Reading an antibody interface on a bacterial VOC domain protein

The target is a bacterial VOC domain-containing protein, possibly a single domain of it: MIIKGFDHVSIIISDVEENLKFYRDILGFDVKMDFYDEGERARIIFLNMGNSMLELISPDDNPTFFEKRRWDDRKKGGVEHIAFLVEDVDKIYEYLKTKGIEFILGPLEFPDGKYGYFYGPEGVLLEIISWK

The starting binder is an antibody Fv: VH: EVQLQESGPSLVKPSQTLSLTCSVTGDPFVVLQLSWIRKFPGNKLEYMGYINVFGSTSYHPSLKSRISITRDTSKNQHYLQLSSVTTEDTATYYCANFHLEYWGEGTLVTVSA VL: DIVLTQSPATLSVTPGDSVSLSCRASQSVYKDLHWYQQKSHESPRLLIKYANKLESGIPSRFSGSGSGTDFTLSINSVETEDFGMYFCQQRLLSPRTFGGGTKLEIK

Predicted structure:
């Protein structure tokens, strides 16, 4: 059996409108699916990211809080961040600034490229990165 | 002030590839995320597709095998290619930003022998 | 595909009349429904976004209402400059789709 690649990552959200404004409207990710799953008692949204997807799950029993994950806190296990590949980190950084999104780190260079970190809705840690 | 302008041939023969350019001025970021729309005779609008800030595309399923949307952000330009055209592809072609707030003037492309 | 059905296809009115244009979606689009005007020889112009939010620079005689599947564009006291085509558009799901349009014409 062969794994053919990465398909999607899922995040639990509470505010669908806020998340769609961010991922669909600001970042331009296409909504591939948007349906209510009776078994999960949740609204399920799949955003197209080219060869992969981001899944948004909005349960009927919404989460009561979201804790922002610090990029420098190595004592918390689990998924640290989701990264997006870009052609030009500086240009995307300036774009995101015009949309009111401030970076918490970067843009910064490293030997093989450039990167920066910011928060998505409800405290999800996000990165943009480009490779030389 | 944001301005978008389509350019390309006004007449294309069947089976050829339709190629259009959208040039953007007045904002350094609108070029990151643009859409193509066409209006058929009879006033029907079709959203053809777009390219997002990451360079990923989304195409109308009926066009997916024939359409290509690309860009050159250093030239502030987007490009539409539609291959294997027929007379049914005769339309006015528009580029617009992602939210369809800014539209080009449109360019009529006639597909005829 | 989400089909948007606009009615009527043509609406003939006298300047000063108030009118309502209908757009019905084949499935819920929540409030992700947008209205455009296109006059002869012009590009489409955004009037209303997200069902009821008036775009900057659009006269206040235009308004939008509805959610889910049934939406209305209203024009209070039609002016001569308002004649032309009106389209609804949804952006909730790919492919993004337009309605078939309503032609607003002078009686």
């Amino acid at each position: 059996m062969i794994i053919k690649g990465f398909d999607h990552v899922s995040i639990i959200i509470s505010d669908v409108e806020e998340n769609l404004k961010f991922y669909r409207d600001i970042l331009g990710f296409d909504v591939k699916m948007d349906f209510y799953d009776e078994g999960e008692r949740a609204r399920i949204i799949f955003l197209n990211m080219g060869n992969s997807m981001l899944e948004l799950i909005s349960p009927d029993d919404n989460p009561t809080f979201f804790e922002k994950r610090r990029w420098d806190d190595r004592k918390k296990g689990g998924v640290e961040h989701i990264a997006f590949l870009v052609e030009d980190v500086d240009k995307i950084y300036e774009y995101l600034k015009t949309k009111g999104i401030e970076f918490i780190l970067g843009p910064l260079e490293f030997p093989d490229g450039k990167y920066g970190y910011f928060y998505g809705p409800e405290g999800v840690l996000l990165e943009i990165i480009s490779w030389k | 002030e944001v301005q978008l302008q389509e350019s390309g041939p006004s007449l294309v023969k069947p089976s050829q590839t339709l190629s259009l350019t959208c040039s953007v001025t007045g904002d350094p970021f609108v070029v990151l995320q643009l859409s193509w729309i066409r209006k058929f005779p009879g006033n029907k609008l079709e959203y053809m597709g777009y390219i997002n800030v990451f360079g990923s595309t989304s195409y109308h399923p009926s066009l997916k095998s024939r359409i290509s949307i690309t860009r050159d952000t250093s030239k502030n330009q987007h490009y539409l290619q539609l291959s294997s055209v027929t007379t049914e592809d005769t339309a006015t072609y528009y580029c617009a930003n992602f939210h369809l707030e800014y539209w080009g003037e449109g360019t009529l492309v006639t597909v005829s022998a | 595909d989400i089909v948007l059905t606009q009615s009527p296809a043509t609406l003939s009115v006298t300047p000063g009349d108030s009118v309502s244009l209908s757009c019905r979606a084949s499935q819920s689009v929540y409030k992700d429904l947008h209205w455009y005007q296109q006059k002869s020889h012009e590009s489409p112009r955004l009037l209303i976004k997200y069902a009821n939010k008036l775009e900057s620079g659009i006269p206040s005689r235009f308004s939008g209402s509805g959610s889910g599947t049934d939406f209305t564009l209203s024009i209070n006291s039609v002016e001569t400059e308002d004649f032309g085509m009106y389209f609804c558009q949804q952006r909730l799901l790919s492919p993004r789709t337009f309605g078939g349009g309503t032609k607003l014409e002078i009686k």

Binder residues are marked HC (heavy chain) or LC (light chain), and unmarked residues belong to the target. Numbering is sequential along each chain. All structures and outcomes here are computed, not measured.

The site has a largely hydrophobic part, where the heavy chain meets Leu27, Phe29, Phe84, Val86 and the helix bearing Tyr95. Its more polar part includes helical Arg24 and Asp25 and the loop from Gly28 to Val31, which both chains reach.

Candidate 1 combines HC Tyr50→Arg, HC Val53→Tyr and HC His99→Arg. The original residues hydrogen-bond to Gly28 and Asp30, pack against Leu27 and Tyr95, and hydrogen-bond to the Asp25 backbone, respectively. Carrying these changes, the binder is predicted to attach far less firmly. No reliable pose emerges, and the loss cannot be assigned to any one change.

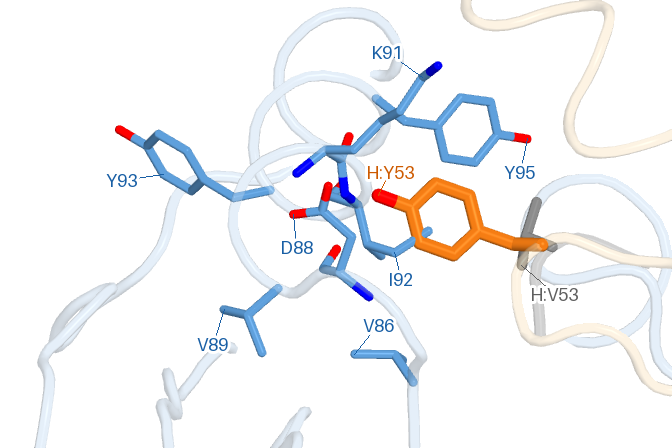
HC Val53→Tyr is laid onto the earlier pose near Ile92 and Tyr95, with the old side chain gray, the new one orange and target residues blue. The close-ups each come from a single predicted structure, whose polar contacts are dashed; only those that persist from model to model count as bonds in the text.

Candidate 2 makes LC Ser94→Glu in CDR-L3, where the serine hydrogen-bonds to Asp30 and pairs backbones with Val31. Predicted binding gets worse. The glutamate keeps the backbone bond and gains a hydrogen bond to Asn48, but puts negative charge beside Asp30. Although LC Arg96 gains a salt bridge to Asp30, HC Ser58 loses its hold there. In these surroundings, the like charges may cost more than the new bonds repay.

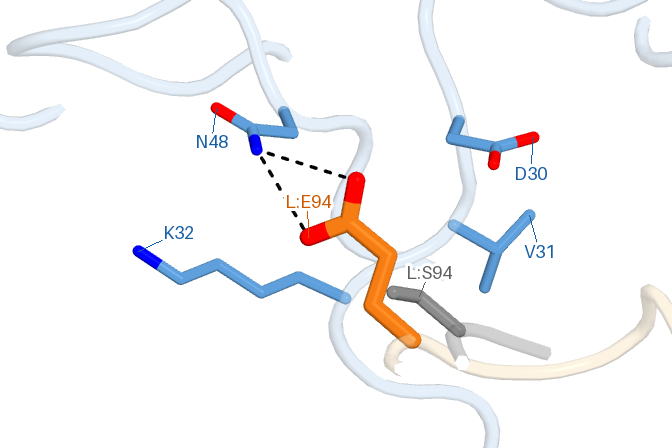
LC Ser94→Glu is shown with Asp30, Val31 and Asn48.

Candidate 3 makes LC Leu93→Ile, replacing a side chain that rests on Val31 and Met33. This form is expected to grip the target about as tightly as before. Isoleucine lies against Asp34 instead, apparently an even trade, and the starting design stays.

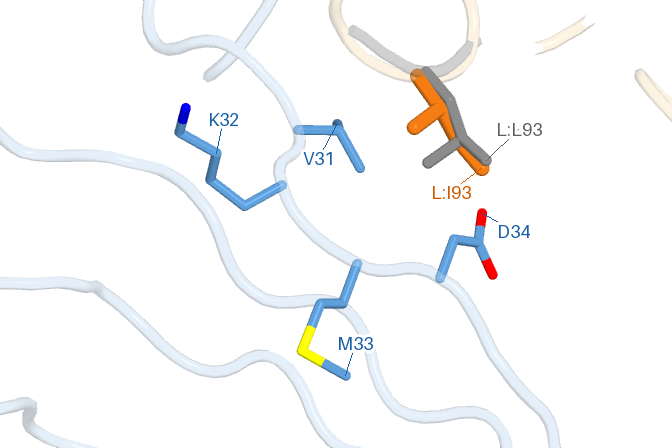
LC Leu93→Ile is shown with Val31, Met33 and Asp34.

Candidate 4 makes HC Ser56→Trp at a CDR-H2 position with no consistent target contact. Relative to the best design so far, computed binding is essentially unchanged. The ring settles against Phe29, Met49 and Gly50, so there is room for it, but added contact need not mean added affinity. The change is not kept.

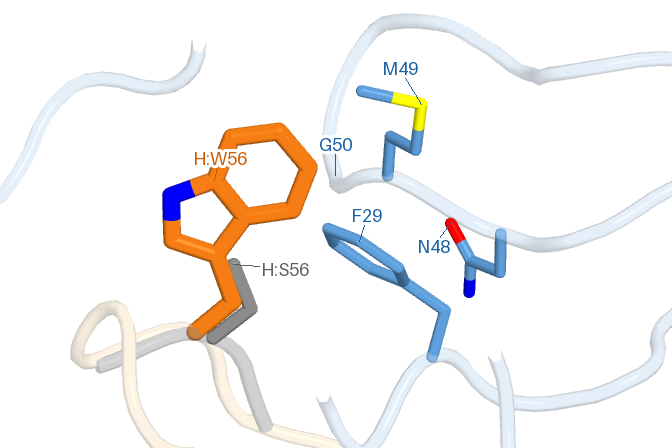
HC Ser56→Trp is shown with Phe29, Met49 and Gly50.

Candidate 5 combines HC Phe29→Gln, HC Asn52→His and HC Val53→Thr. The phenylalanine lies on Glu94, Tyr95 and Thr98, the asparagine hydrogen-bonds to the Gly28 backbone, and the valine touches Leu27 and Tyr95. With these in place, the model suggests much poorer binding. It finds no dependable pose. Making two hydrophobic contacts polar is a plausible cause, though the histidine could also contribute.

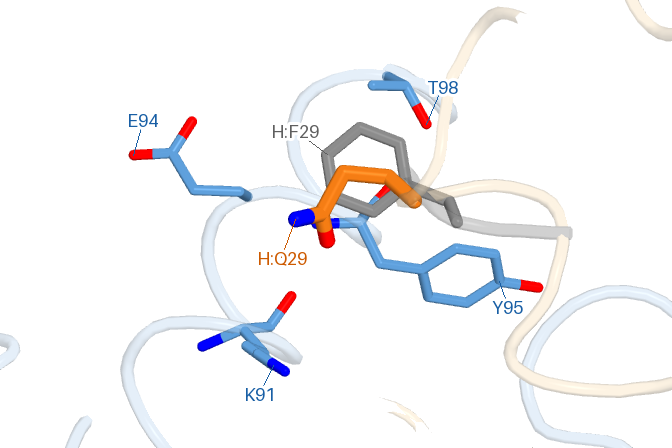
HC Phe29→Gln is shown with Glu94, Tyr95 and Thr98.

Candidate 6 combines HC Phe54→Tyr, LC Leu92→Arg and LC Leu93→Met. HC Phe54 nestles among Leu27, Phe29, Phe84 and Val86. LC Leu92 only grazes Arg24, Val31, Asp34 and Arg43, while LC Leu93 rests on Val31 and Met33. The binder is predicted to attach far less firmly, and its placement becomes uncertain. Burying a hydroxyl in a hydrophobic pocket may be costly, but that change is not tested alone.

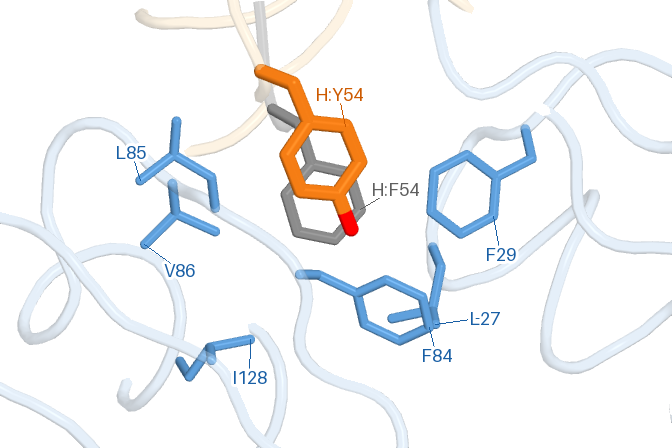
HC Phe54→Tyr is shown with Leu27, Phe29, Phe84 and Val86.

Candidate 7 combines HC Asn52→Tyr, HC Val53→Tyr and LC Ser94→Tyr. The old residues touch Gly28, the Leu27 and Tyr95 pair, and the Asp30 and Val31 pair, respectively. Here modelled binding gets much worse. Without a trustworthy pose, we can only suspect that three large rings crowd places that held small side chains.

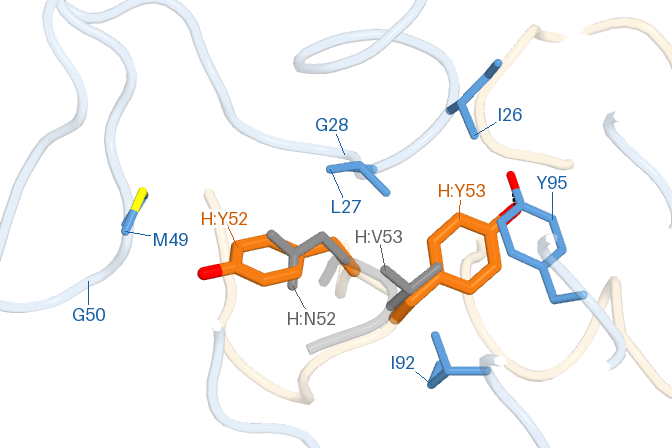
HC Asn52→Tyr and HC Val53→Tyr are shown with Leu27, Gly28 and Tyr95.

Candidate 8 combines HC Pro28→Thr, HC Phe98→Lys and LC Tyr30→Arg. The proline brushes Lys91, the phenylalanine covers Arg24, Asp25 and Gly28, and the tyrosine leans on Arg43. This form is expected to grip far less tightly. No convincing complex is found. Trading a packed ring for a positive charge near Arg24 is one possible cause.

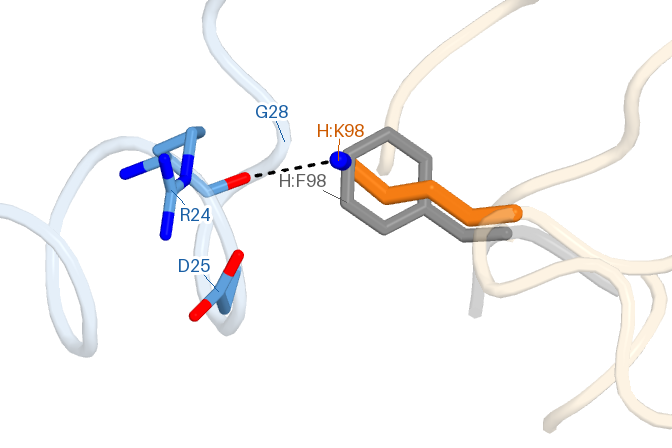
HC Phe98→Lys is shown with Arg24, Asp25 and Gly28.

Candidate 9 combines HC His99→Asn, LC Asp32→Tyr and LC Ser94→Glu. The histidine bonds to the Asp25 backbone, the aspartate forms a salt bridge with Arg24, and the serine bonds to Asp30 and Val31. Compared with the best design so far, predicted binding improves, and all three changes are carried forward. The asparagine preserves the backbone bond, the tyrosine packs on Leu20, and the glutamate again reaches Asn48. LC Arg91 gains a salt bridge to Asp30, while HC Gln33 and HC Tyr50 lose hydrogen bonds to that loop's backbone. Since the glutamate alone was unfavorable, the gain probably depends on one or both companions.

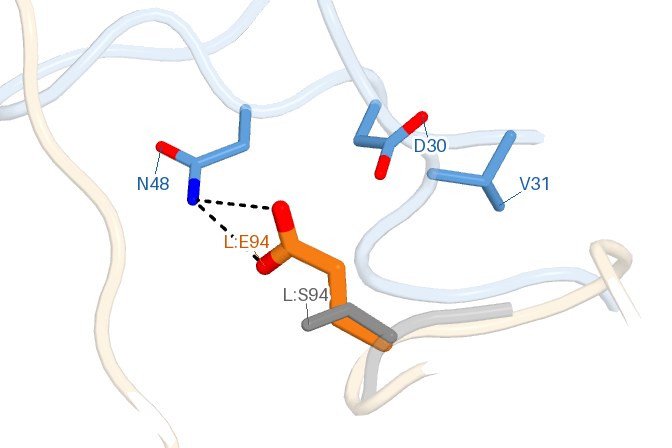
LC Ser94→Glu is shown with Asp30, Val31 and Asn48.

Candidate 10 makes HC Val53→Leu, where the valine now touches only Tyr95. With leucine in place, the model suggests better binding, and this becomes the best design so far. The longer side chain reaches Leu27 and Ile92 as well as Tyr95, probably filling hydrophobic space that valine leaves open. Tyrosine and threonine appeared here only in unfavorable combinations, so their own effects are unknown.

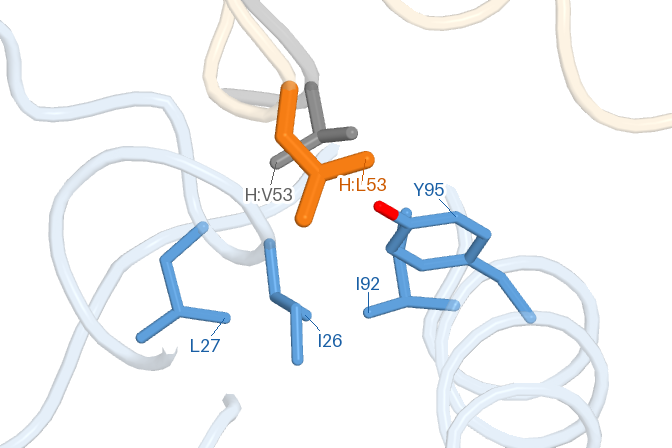
HC Val53→Leu is shown with Leu27, Ile92 and Tyr95.

Candidate 11 makes HC Ser56→Arg, replacing a serine that now hydrogen-bonds to the Gly50 backbone. The binder is predicted to attach less firmly, so serine stays. Arginine packs on Met49 and bonds to its backbone instead. Because tryptophan was tolerated earlier, size alone seems an unlikely explanation. A flexible, charged side chain without an acidic partner may be a poor exchange for the serine's short bond.

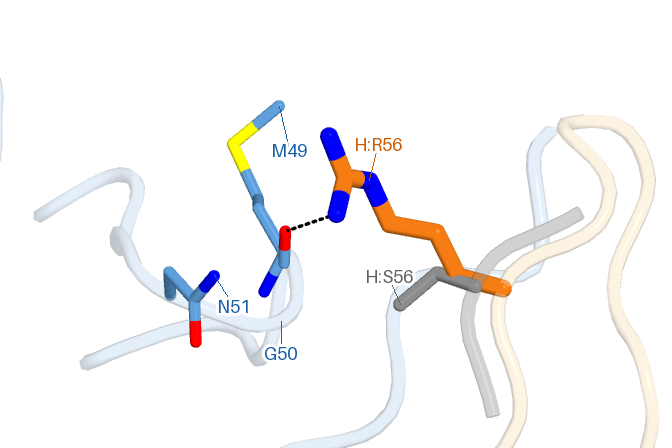
HC Ser56→Arg is shown with Met49 and Gly50.

Candidate 12 makes LC Tyr30→Arg in CDR-L1, where the tyrosine lies against Arg43. Computed binding gets better, and the change is kept. The arginine also packs on Arg43 despite their like charges, so its own contacts hardly explain the gain. The benefit may be indirect, since LC Tyr32 gains a hydrogen bond to Arg43 and LC Tyr50 gains one to Arg24. This change was also in candidate 8, a reminder that a combination's result need not apply to each member.

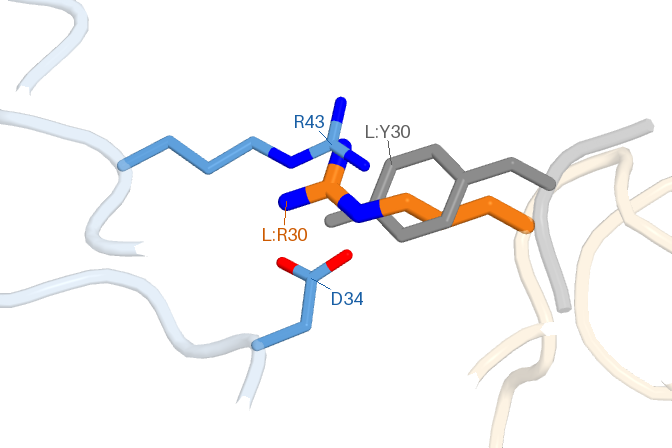
LC Tyr30→Arg is shown with Asp34 and Arg43.

Candidate 13 makes HC Tyr50→Glu, replacing a ring that packs on Asp30. This form is expected to grip far less tightly and is set aside. It has no reliable pose. The change probably removes useful packing while adding negative charge near Asp30, which already has LC Glu94 beside it.

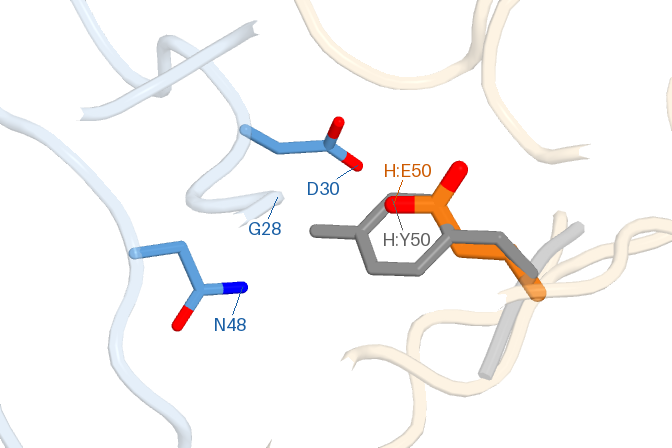
HC Tyr50→Glu is shown with Gly28, Asp30 and Asn48.

Candidate 14 makes HC Phe98→Trp in CDR-H3, where the phenylalanine now rests on Gly28 and Asp30. Against the best design so far, predicted binding is severely impaired. The model cannot place the binder with confidence. The larger ring may not fit against this loop, though no contacts are available to confirm that.

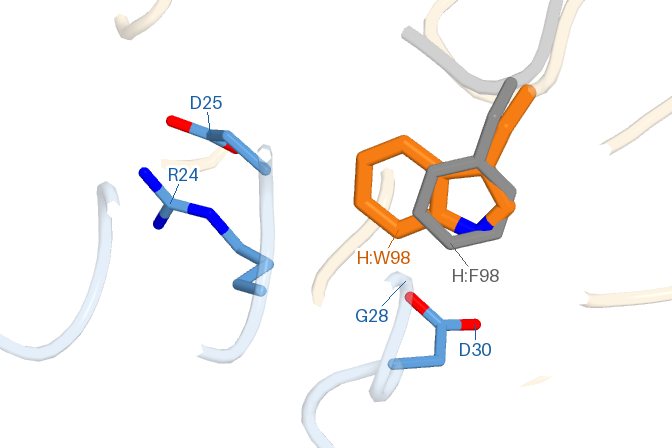
HC Phe98→Trp is shown with Arg24, Asp25, Gly28 and Asp30.

The best design overall is candidate 12, which carries HC Val53→Leu, HC His99→Asn, LC Tyr30→Arg, LC Asp32→Tyr and LC Ser94→Glu. Its interface is modelled with confidence, and it is predicted to bind far better than the start.

Its sequence is: VH: EVQLQESGPSLVKPSQTLSLTCSVTGDPFVVLQLSWIRKFPGNKLEYMGYINLFGSTSYHPSLKSRISITRDTSKNQHYLQLSSVTTEDTATYYCANFNLEYWGEGTLVTVSA VL: DIVLTQSPATLSVTPGDSVSLSCRASQSVRKYLHWYQQKSHESPRLLIKYANKLESGIPSRFSGSGSGTDFTLSINSVETEDFGMYFCQQRLLEPRTFGGGTKLEIK

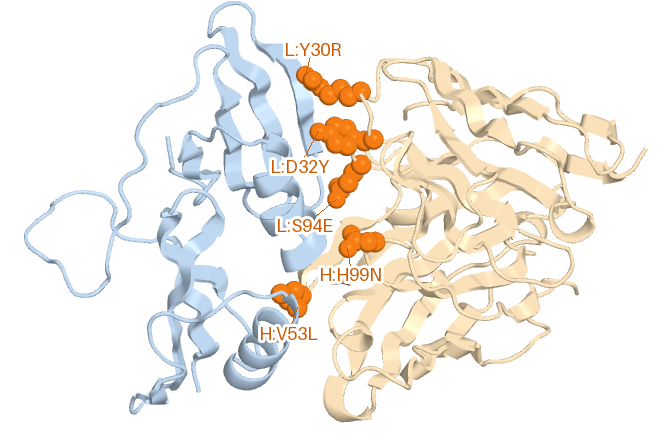
The final complex is shown with the target pale blue, the binder pale orange and the changed side chains as orange spheres.

For this target, the predictions favor hydrophobic side chains against Leu27, Phe29 and the Tyr95 helix. Leucine at HC 53 has direct support, while HC Phe29, HC Leu32 and HC Phe54 supply packing that persists from the start. Over Gly28 and Asp30, they favor tyrosine at HC 50 and phenylalanine at HC 98.

Around these, the favored design uses small polar residues, HC Asn52, HC Ser56 and HC Asn99, to hydrogen-bond to the target's backbone. LC Arg91 and LC Arg96 pair with Asp30, and the former also with Asp25. Arginine is favored at LC 30, while LC Tyr32 and LC Glu94 are supported only as a group with HC Asn99.

The predictions argue against glutamate at HC 50, tryptophan at HC 98, arginine at HC 56 and LC Glu94 on its own. They also counsel caution, based only on combinations, about polar groups in the hydrophobic patch and large rings at HC 52 and HC 53.